# Nanobody variants against pike 5-hydroxymethyl-dUMP N-hydrolase

The target was 5-hydroxymethyl-dUMP N-hydrolase from the northern pike, Esox lucius. The site was a largely helical surface with adjoining loops, where acidic side chains surrounded a hydrophobic patch.

Target sequence: MHIYFCGSIRGGRQDVIIYQRIVQTLQKYGEVLTEHVSHSDLSERGEDAVQDGDKFIHDRDMEWLVMSDVIIAEVTQPSLGVGYELGSARGMRKKILCLFRPSSGKSLSAMVRGAVDGSLFQVRDYKEEEVEGILEEYFKGLSKD

Starting nanobody sequence: QVQLQESGGGLVQPGGSLRLSCAASGFTFSEYIMSWVRQAPEKGLEWVSTILPITGPAYYKDSVKGRFTVSRDNAKNTLYLQMNSLKPEDAAQYYCARIRPGRPGFVVDAVDLRGQGTQVTVSS

Here is the predicted structure of the unmutated complex.
């Protein structure tokens, strides 16, 4: 199973910690594809960088979406990139779980909450300590299809 | 066993052409980003070209753009590099490289498998 994980690259330290925890848990269920770990390394490397870096990143991530069986998105920190990936994946009719932390004090966009359809696109509000259990429940539900 | 085997290197005059091949075995080739990297004597590993697995978009180091073409045949588990208009600066050991999923865009840091390489020599 190929799992695409997306989360904001502009998130703070708490976002980084929960993203790592989610990715570690997802590895129990399949091979994890993610953009999240890539951007800070690009600025330090010089001439070995891929030319047209933005185009490479976009094209790579779109091919990973096509290859993926399921999309897991942490949507607490607003991100145009995550929104673009979710819209694209929904258009491909991918299975999508969005994870949102209400404790952040933020509101999740109506474009994401309103996309829930009872089958392919799901949104779960969660506390950090619940995330592994939510993922376990979600992936058990996938194997019953 | 997981392997990459390069072939097609040799001696060519400046301005000449070579076609490198890389045979992959022991893994699902069609799921991986693949790259060509090269190493000249007493130099580090240098990225040359990358090709994505599904639609096949290709990316090139500036110094080889327009002269080199990377391609892949997923049905044959084979990666290719067509090298035209070869220059002395292109002389190196060329390696076929598999790229670890989820790695940053710096190809040489993301290589998780490469072959023994094939030598390209450019001299008059």
């Amino acid at each position: 199973m190929h799992i695409y994980f997306c989360g904001s690259i502009r998130g703070g330290r708490q976002d980084v910690i929960i993203y790592q925890r989610i990715v570690q848990t997802l590895q129990k269920y399949g091979e994890v594809l993610t953009e999240h770990v890539s951007h800070s390394d690009l600025s330090e490397r010089g001439e070995d960088a891929v030319q047209d870096g933005d185009k490479f990143i976009h094209d790579r991530d779109m091919e990973w979406l096509v290859m993926s069986d399921v999309i897991i998105a942490e949507v607490t920190q607003p991100s145009l990139g995550v929104g673009y990936e979710l819209g694209s994946a929904r258009g491909m009719r991918k299975k999508i779980l969005c994870l949102f932390r209400p404790s952040s004090g933020k509101s999740l966009s109506a474009m994401v909450r309103g996309a829930v359809d009872g089958s392919l696109f799901q949104v779960r509000d969660y506390k950090e300590e619940e995330v592994e259990g939510i993922l376990e429940e979600y992936f058990k539900g996938l194997s019953k299809d | 066993q997981v392997q990459l085997q390069e072939s097609g290197g040799g001696l060519v005059q400046p301005g000449g052409s070579l076609r490198l091949s890389c045979a992959a075995s022991g893994f699902t080739f069609s799921e991986y980003i693949m790259s060509w990297v090269r190493q000249a004597p007493e130099k580090g590993l240098e990225w040359v070209s990358t090709i994505l697995p599904i639609t096949g978009p290709a990316y090139y180091k500036d110094s080889v753009k327009g002269r080199f073409t990377v391609s892949r045949d997923n049905a044959k588990n084979t990666l290719y590099l067509q090298m035209n208009s070869l220059k002395p600066e292109d002389a190196a050991q060329y390696y076929c490289a598999r790229i670890r999923p989820g790695r940053p865009g710096f190809v040489v840091d993301a290589v998780d498998l490469r072959g023994q390489g094939t030598q390209v020599t450019v001299s008059s």

All structures and binding effects described here came from computational prediction, not from experiment. Numbering is sequential along each chain rather than by an antibody scheme, and residues belong to the binder unless marked as the target's.

At the start, CDR2 lay along the helix bearing target F56, D59, R60, E63, V66 and M67. From CDR1, I33 rested against target R60 and W64, while framework K65 formed a salt bridge with target D52. CDR3 reached the regions around target L33 and R45. Each round began from the parent, the best design up to that point.

## Round 1: I54L

For I54L, the predicted result was binding on a par with the parent. Leucine, like isoleucine, lay against target E63, V66 and M67 and made a backbone hydrogen bond to that glutamate. The pose shifted, but the patch apparently accepted either aliphatic shape. The starting design remained the parent.

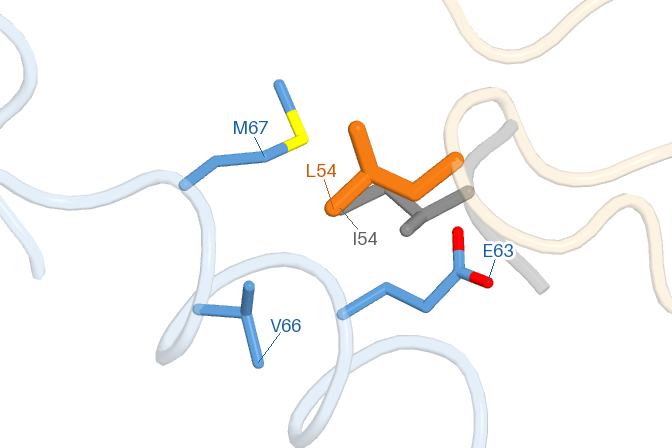
I54L beside target E63, V66 and M67, with the old side chain gray, the new one orange and target residues blue. Each close-up shows one of several predicted models, with close polar atoms joined by dashes; the discussion ignores those that don't recur across predictions.

## Round 2: I54L/F106L/D109G

Given I54L/F106L/D109G, predicted binding rose slightly. Position 54 kept its contacts. F106 had lain against target D41, L42, R45 and A49, whereas L106 met target F56, and G109 gave up the salt bridge to target R45. Pairing leucine with an aromatic ring may have offset that loss, though neither CDR3 replacement was tested alone. All three were carried forward.

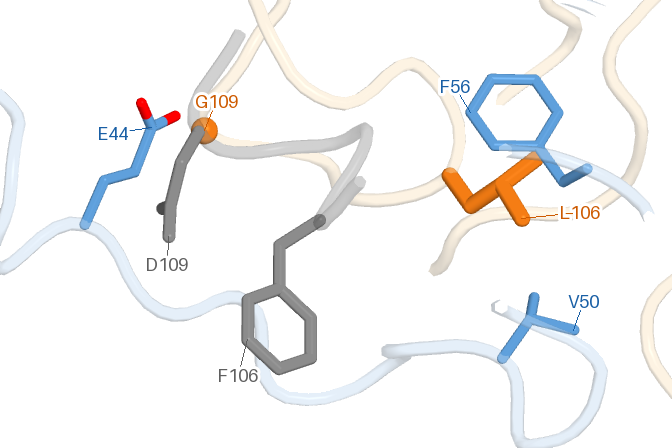
F106L/D109G near target E44, V50 and F56, with the old binder laid onto the new pose.

## Round 3: P104G/G109D

Modelled affinity after P104G/G109D was essentially unchanged. Position 104 only grazed the target as either residue, while the restored aspartate hydrogen-bonded to target S43. In the shifted pose, the backbone of G56 replaced T55 as a partner for target E63, so gains and losses may have cancelled. The parent stood.

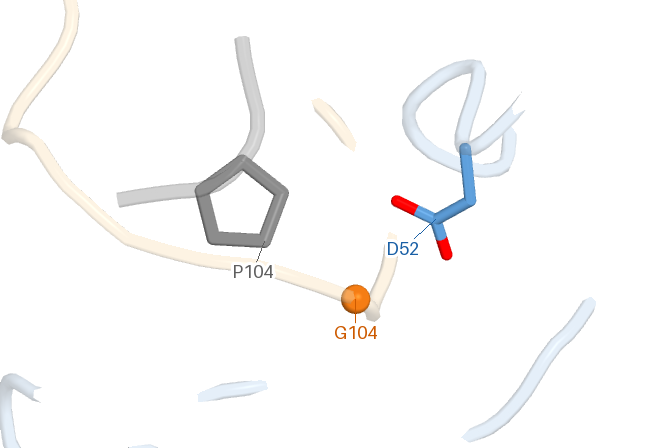
P104G near target D52, with the old binder superimposed on the new pose.

## Round 4: E31N/L52E/Y59Q

Computed binding strength for E31N/L52E/Y59Q seemed far lower than for the parent, and the variant could not be placed reliably. In the parent, binder E31 had hydrogen-bonded to target H2 and Y59 to target D59, while L52 sat among target F56, D59, R60 and E63. A glutamate between those two acids would plausibly be repelled, but any of the three replacements could have contributed.

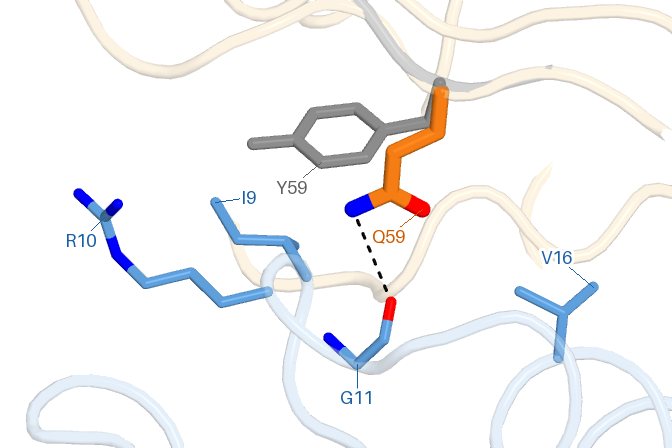
Y59Q with target I9, R10, G11 and V16, the old binder laid onto the new pose.

## Round 5: P101L/V107S

Per the model, P101L/V107S moved binding neither up nor down. L101 kept proline's contact with target E31 and added target L33, a reasonable hydrophobic partner. Position 107 exchanged target A49 for target D48. T55 again lost its hydrogen bonds to target E63, perhaps offsetting the additions, and the parent was retained.

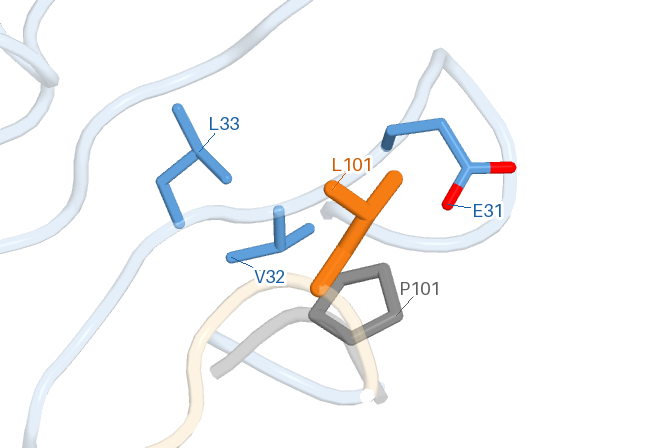
P101L beside target E31, V32 and L33.

## Round 6: A58G/P104G/G109D

For A58G/P104G/G109D, the result was a predicted gain in binding, making this the new parent. None of these positions held the target firmly before or after. The pose shifted, bringing T50 onto target F56 as L106 left it. Only A58G distinguished this variant from round 3, so it mattered in this combination, possibly by letting the CDR2 backbone settle differently.

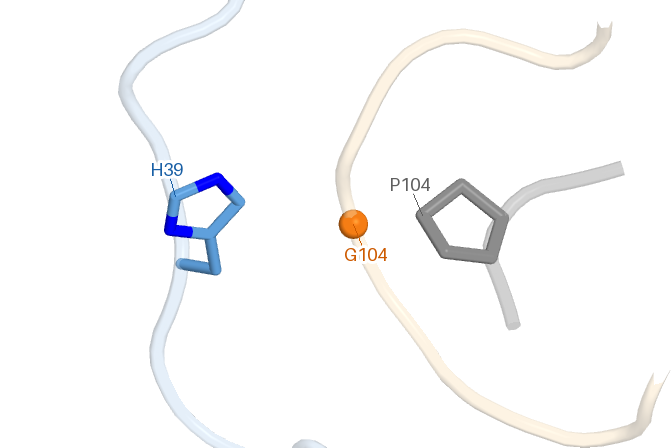
P104G near target H39, with the old binder overlaid on the new pose.

## Round 7: D109E

With D109E, expected binding stayed level, and the parent was kept. Neither acid made a lasting contact with the target. Although contacts elsewhere rearranged, the extra methylene apparently brought no useful partner within reach.

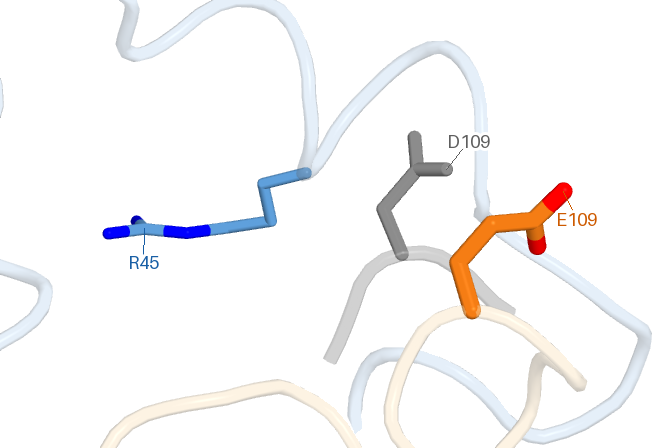
D109E near target R45.

## Round 8: P53R

Predicted affinity after P53R was greatly reduced. Proline had rested on target M67, and the arginine variant had no dependable placement. A long, charged side chain probably suited that nonpolar contact poorly, and removing the proline ring may also have loosened the CDR2 turn.

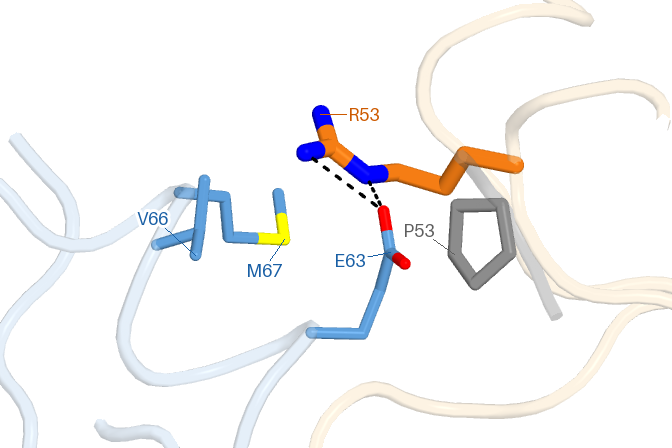
P53R with target E63, V66 and M67.

## Round 9: P57A/V107S

Modelled binding for P57A/V107S appeared stronger than for the parent, and both replacements were kept. Position 57 had no stable contact either way, and serine lost valine's glancing touch on target V50. As the pose shifted, the G102 backbone hydrogen-bonded to target H36 and L106 returned to target F56. The benefit was probably indirect and could not be assigned to either replacement.

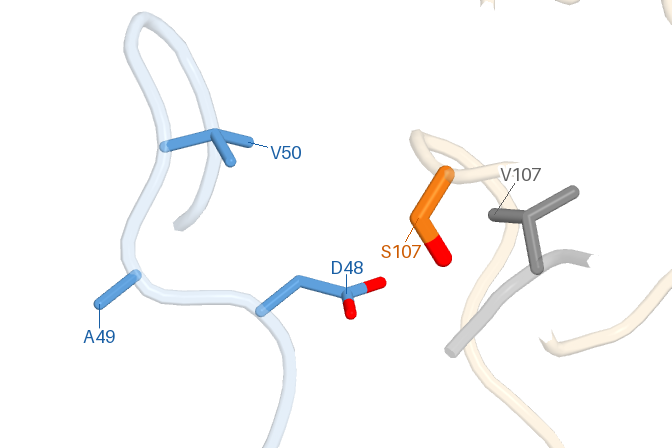
V107S near target D48, A49 and V50.

## Round 10: L52Y

According to the model, L52Y moved binding sharply downward, leaving no trustworthy arrangement of the complex. Leucine had fitted among target F56, D59, R60 and E63, where tyrosine was probably too bulky. Together with round 4, this suggested a snug site suited to a medium-sized nonpolar side chain.

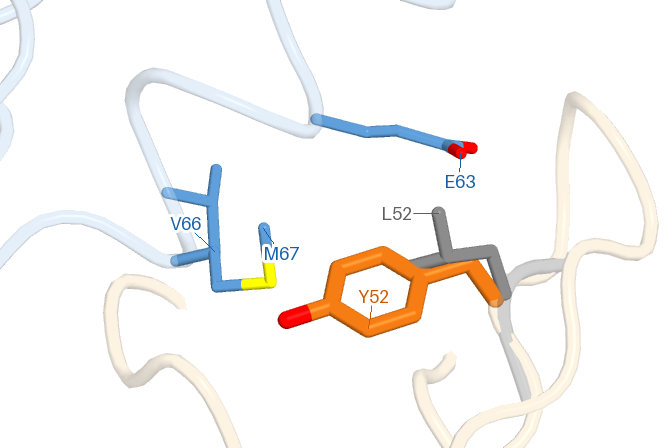
L52Y with target E63, V66 and M67, the old binder laid onto the new pose.

## Round 11: A57K/I99Q/P101K

For A57K/I99Q/P101K, computed binding came out level with the parent, which stayed in place. These positions had made little or no contact. Now K57 formed a salt bridge with target D59, K101 formed one with target E31, and Q99 brushed target F56. However, K57 also approached target K55, and binder D62 approached target D52. Those like charges, and the cost of stripping water from charged groups, may have cancelled any benefit.

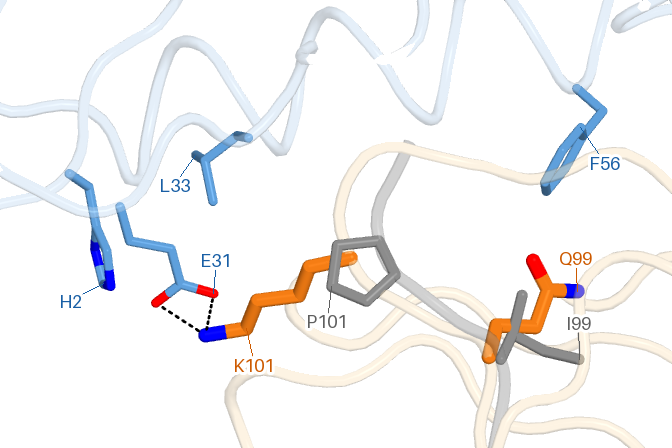
I99Q/P101K with target H2, E31, L33 and F56.

## Round 12: L54N/G102V/L106W

Given L54N/G102V/L106W, predicted binding dropped steeply. N54 added a hydrogen bond to target E63 but lost leucine's contacts with target V66 and M67. V102 lost the backbone bond to target H36, and W106 left target V50 and F56 for target R45. In the altered pose, T50 and L52 also came off target F56. Lost hydrophobic contact was a likely cause, though no single replacement could be blamed.

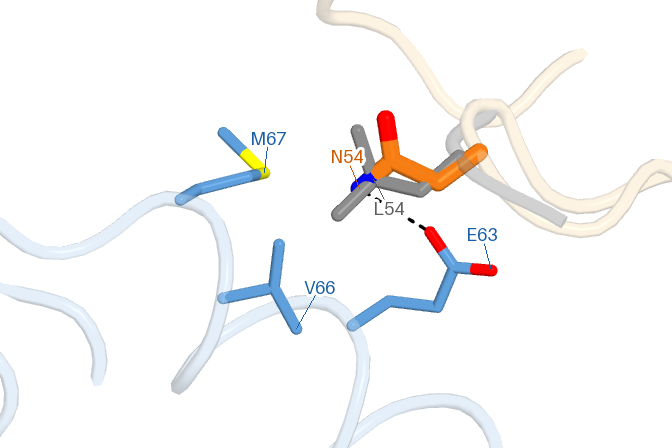
L54N beside target E63, V66 and M67.

## Round 13: Y59V/G102H

Expected affinity after Y59V/G102H was reduced. Valine still touched target F56 and added target V50, but could not supply tyrosine's hydrogen bond to target D59. H102 lay against target V37, without glycine's backbone bond to target H36. Either loss might have mattered, and new hydrogen bonds from R103 to target S38 and S40 apparently did not compensate.

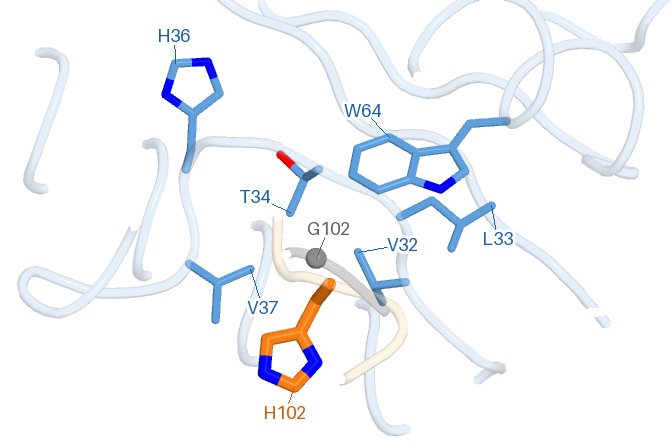
G102H among target V32, L33, T34, H36, V37 and W64.

## Round 14: I99S

Computed binding strength for I99S seemed slightly higher than for the parent, and serine was carried forward. Neither residue engaged the target steadily. Elsewhere, binder E31 reached target M67 and R103 met target E35, while G102 lost its bond to target H36. These contacts did not clearly explain the small gain.

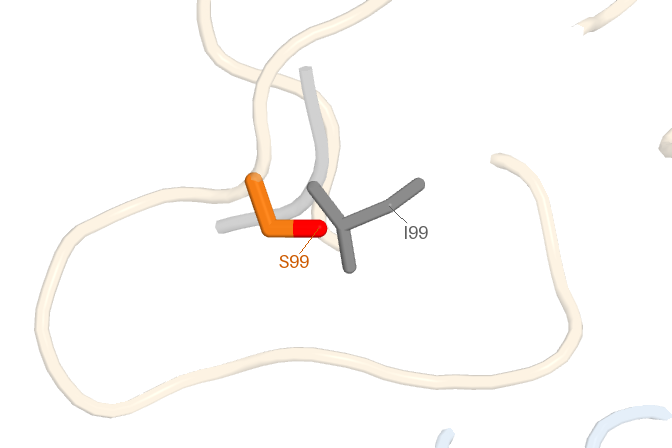
I99S, with no target residue close enough to be drawn.

## Round 15: G104Q/G105H

In the model, G104Q/G105H moved binding downward. Q104 traded glycine's backbone hydrogen bond to target R60 for a bond to target Q51. Where G105 had only skimmed the surface, H105 lay against target F56 and W64 and bonded through its backbone to target D52. The pose shifted, however, separating T50 from target F56 and breaking the salt bridge between K65 and target D52. The larger side chains may have disrupted better interactions than they made.

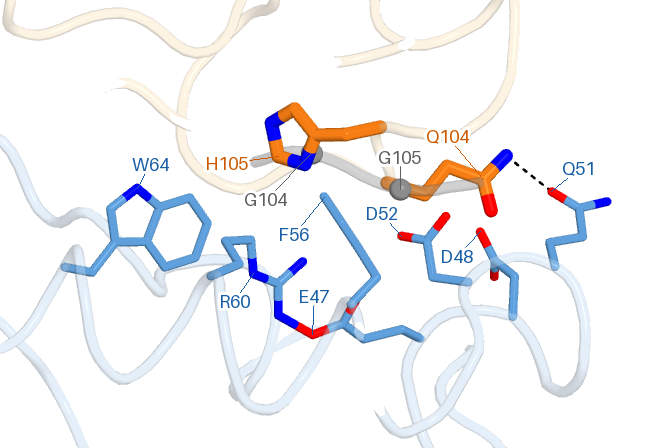
G104Q/G105H with target Q51, D52, F56, R60 and W64.

## Round 16: G102Y

For G102Y, the predicted result was parity in binding, so the parent stood. Glycine had hovered near target residues E31 to E35 and W64. Tyrosine leaned on target H36 and made a backbone hydrogen bond to target R60. The shifted complex seemed to accommodate the ring without profiting from it.

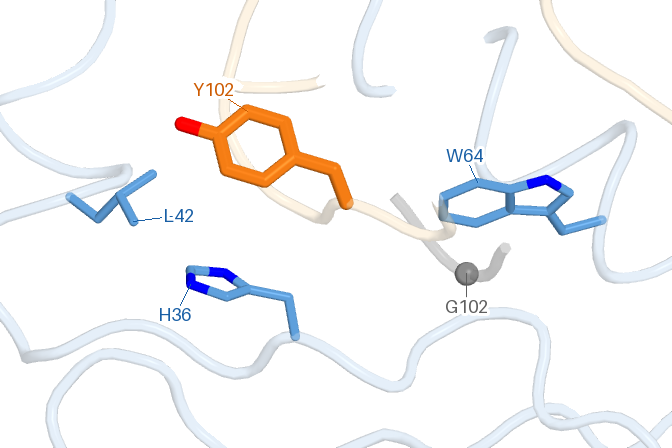
G102Y near target H36, L42 and W64, with the old binder overlaid on the new pose.

## I54L/P57A/A58G/I99S/P104G/F106L/V107S and what the target wants

The best design was the round 14 variant, which carried these seven replacements, with position 109 back at aspartate. Its predicted binding was far better than that of the start, and its interface was modelled with moderate confidence.

Final sequence: QVQLQESGGGLVQPGGSLRLSCAASGFTFSEYIMSWVRQAPEKGLEWVSTILPLTGAGYYKDSVKGRFTVSRDNAKNTLYLQMNSLKPEDAAQYYCARSRPGRGGLSVDAVDLRGQGTQVTVSS

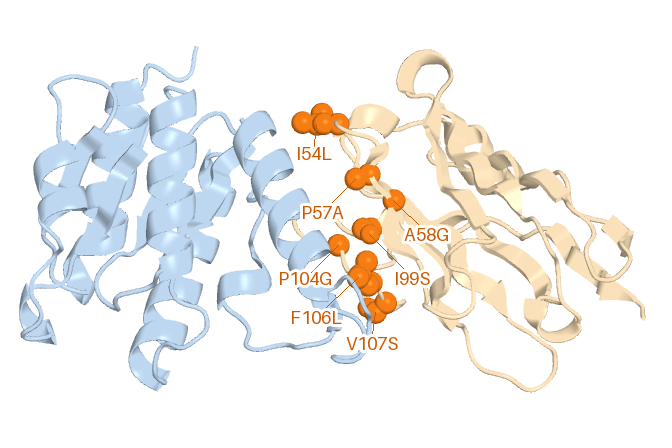
The whole final complex, with the target pale blue, the binder pale orange and side chains that differ from the start as orange spheres.

The predictions favored an interface carried by CDR2 on the helix running through target F56 to M67. That meant leucine at 52, proline at 53, leucine or isoleucine at 54, and tyrosine at 59 to hydrogen-bond with target D59. T50 and L106 joined in covering target F56. I33 against target W64, T55 bonded to target E63 and K65 paired with target D52 supported the interface, though none of them was varied.

Around this core, the predictions favored small residues at 57, 58, 99 and 107, mostly tested in combinations, and glycines at 104 and 105. They argued against bulk at 52 and arginine at 53. Less directly, they disfavored charge at 52, a polar residue at 54, loss of Y59 and tryptophan at 106. Extra salt bridges to this acidic surface brought no predicted gain when tried, so preserving the close nonpolar fit appeared to matter more.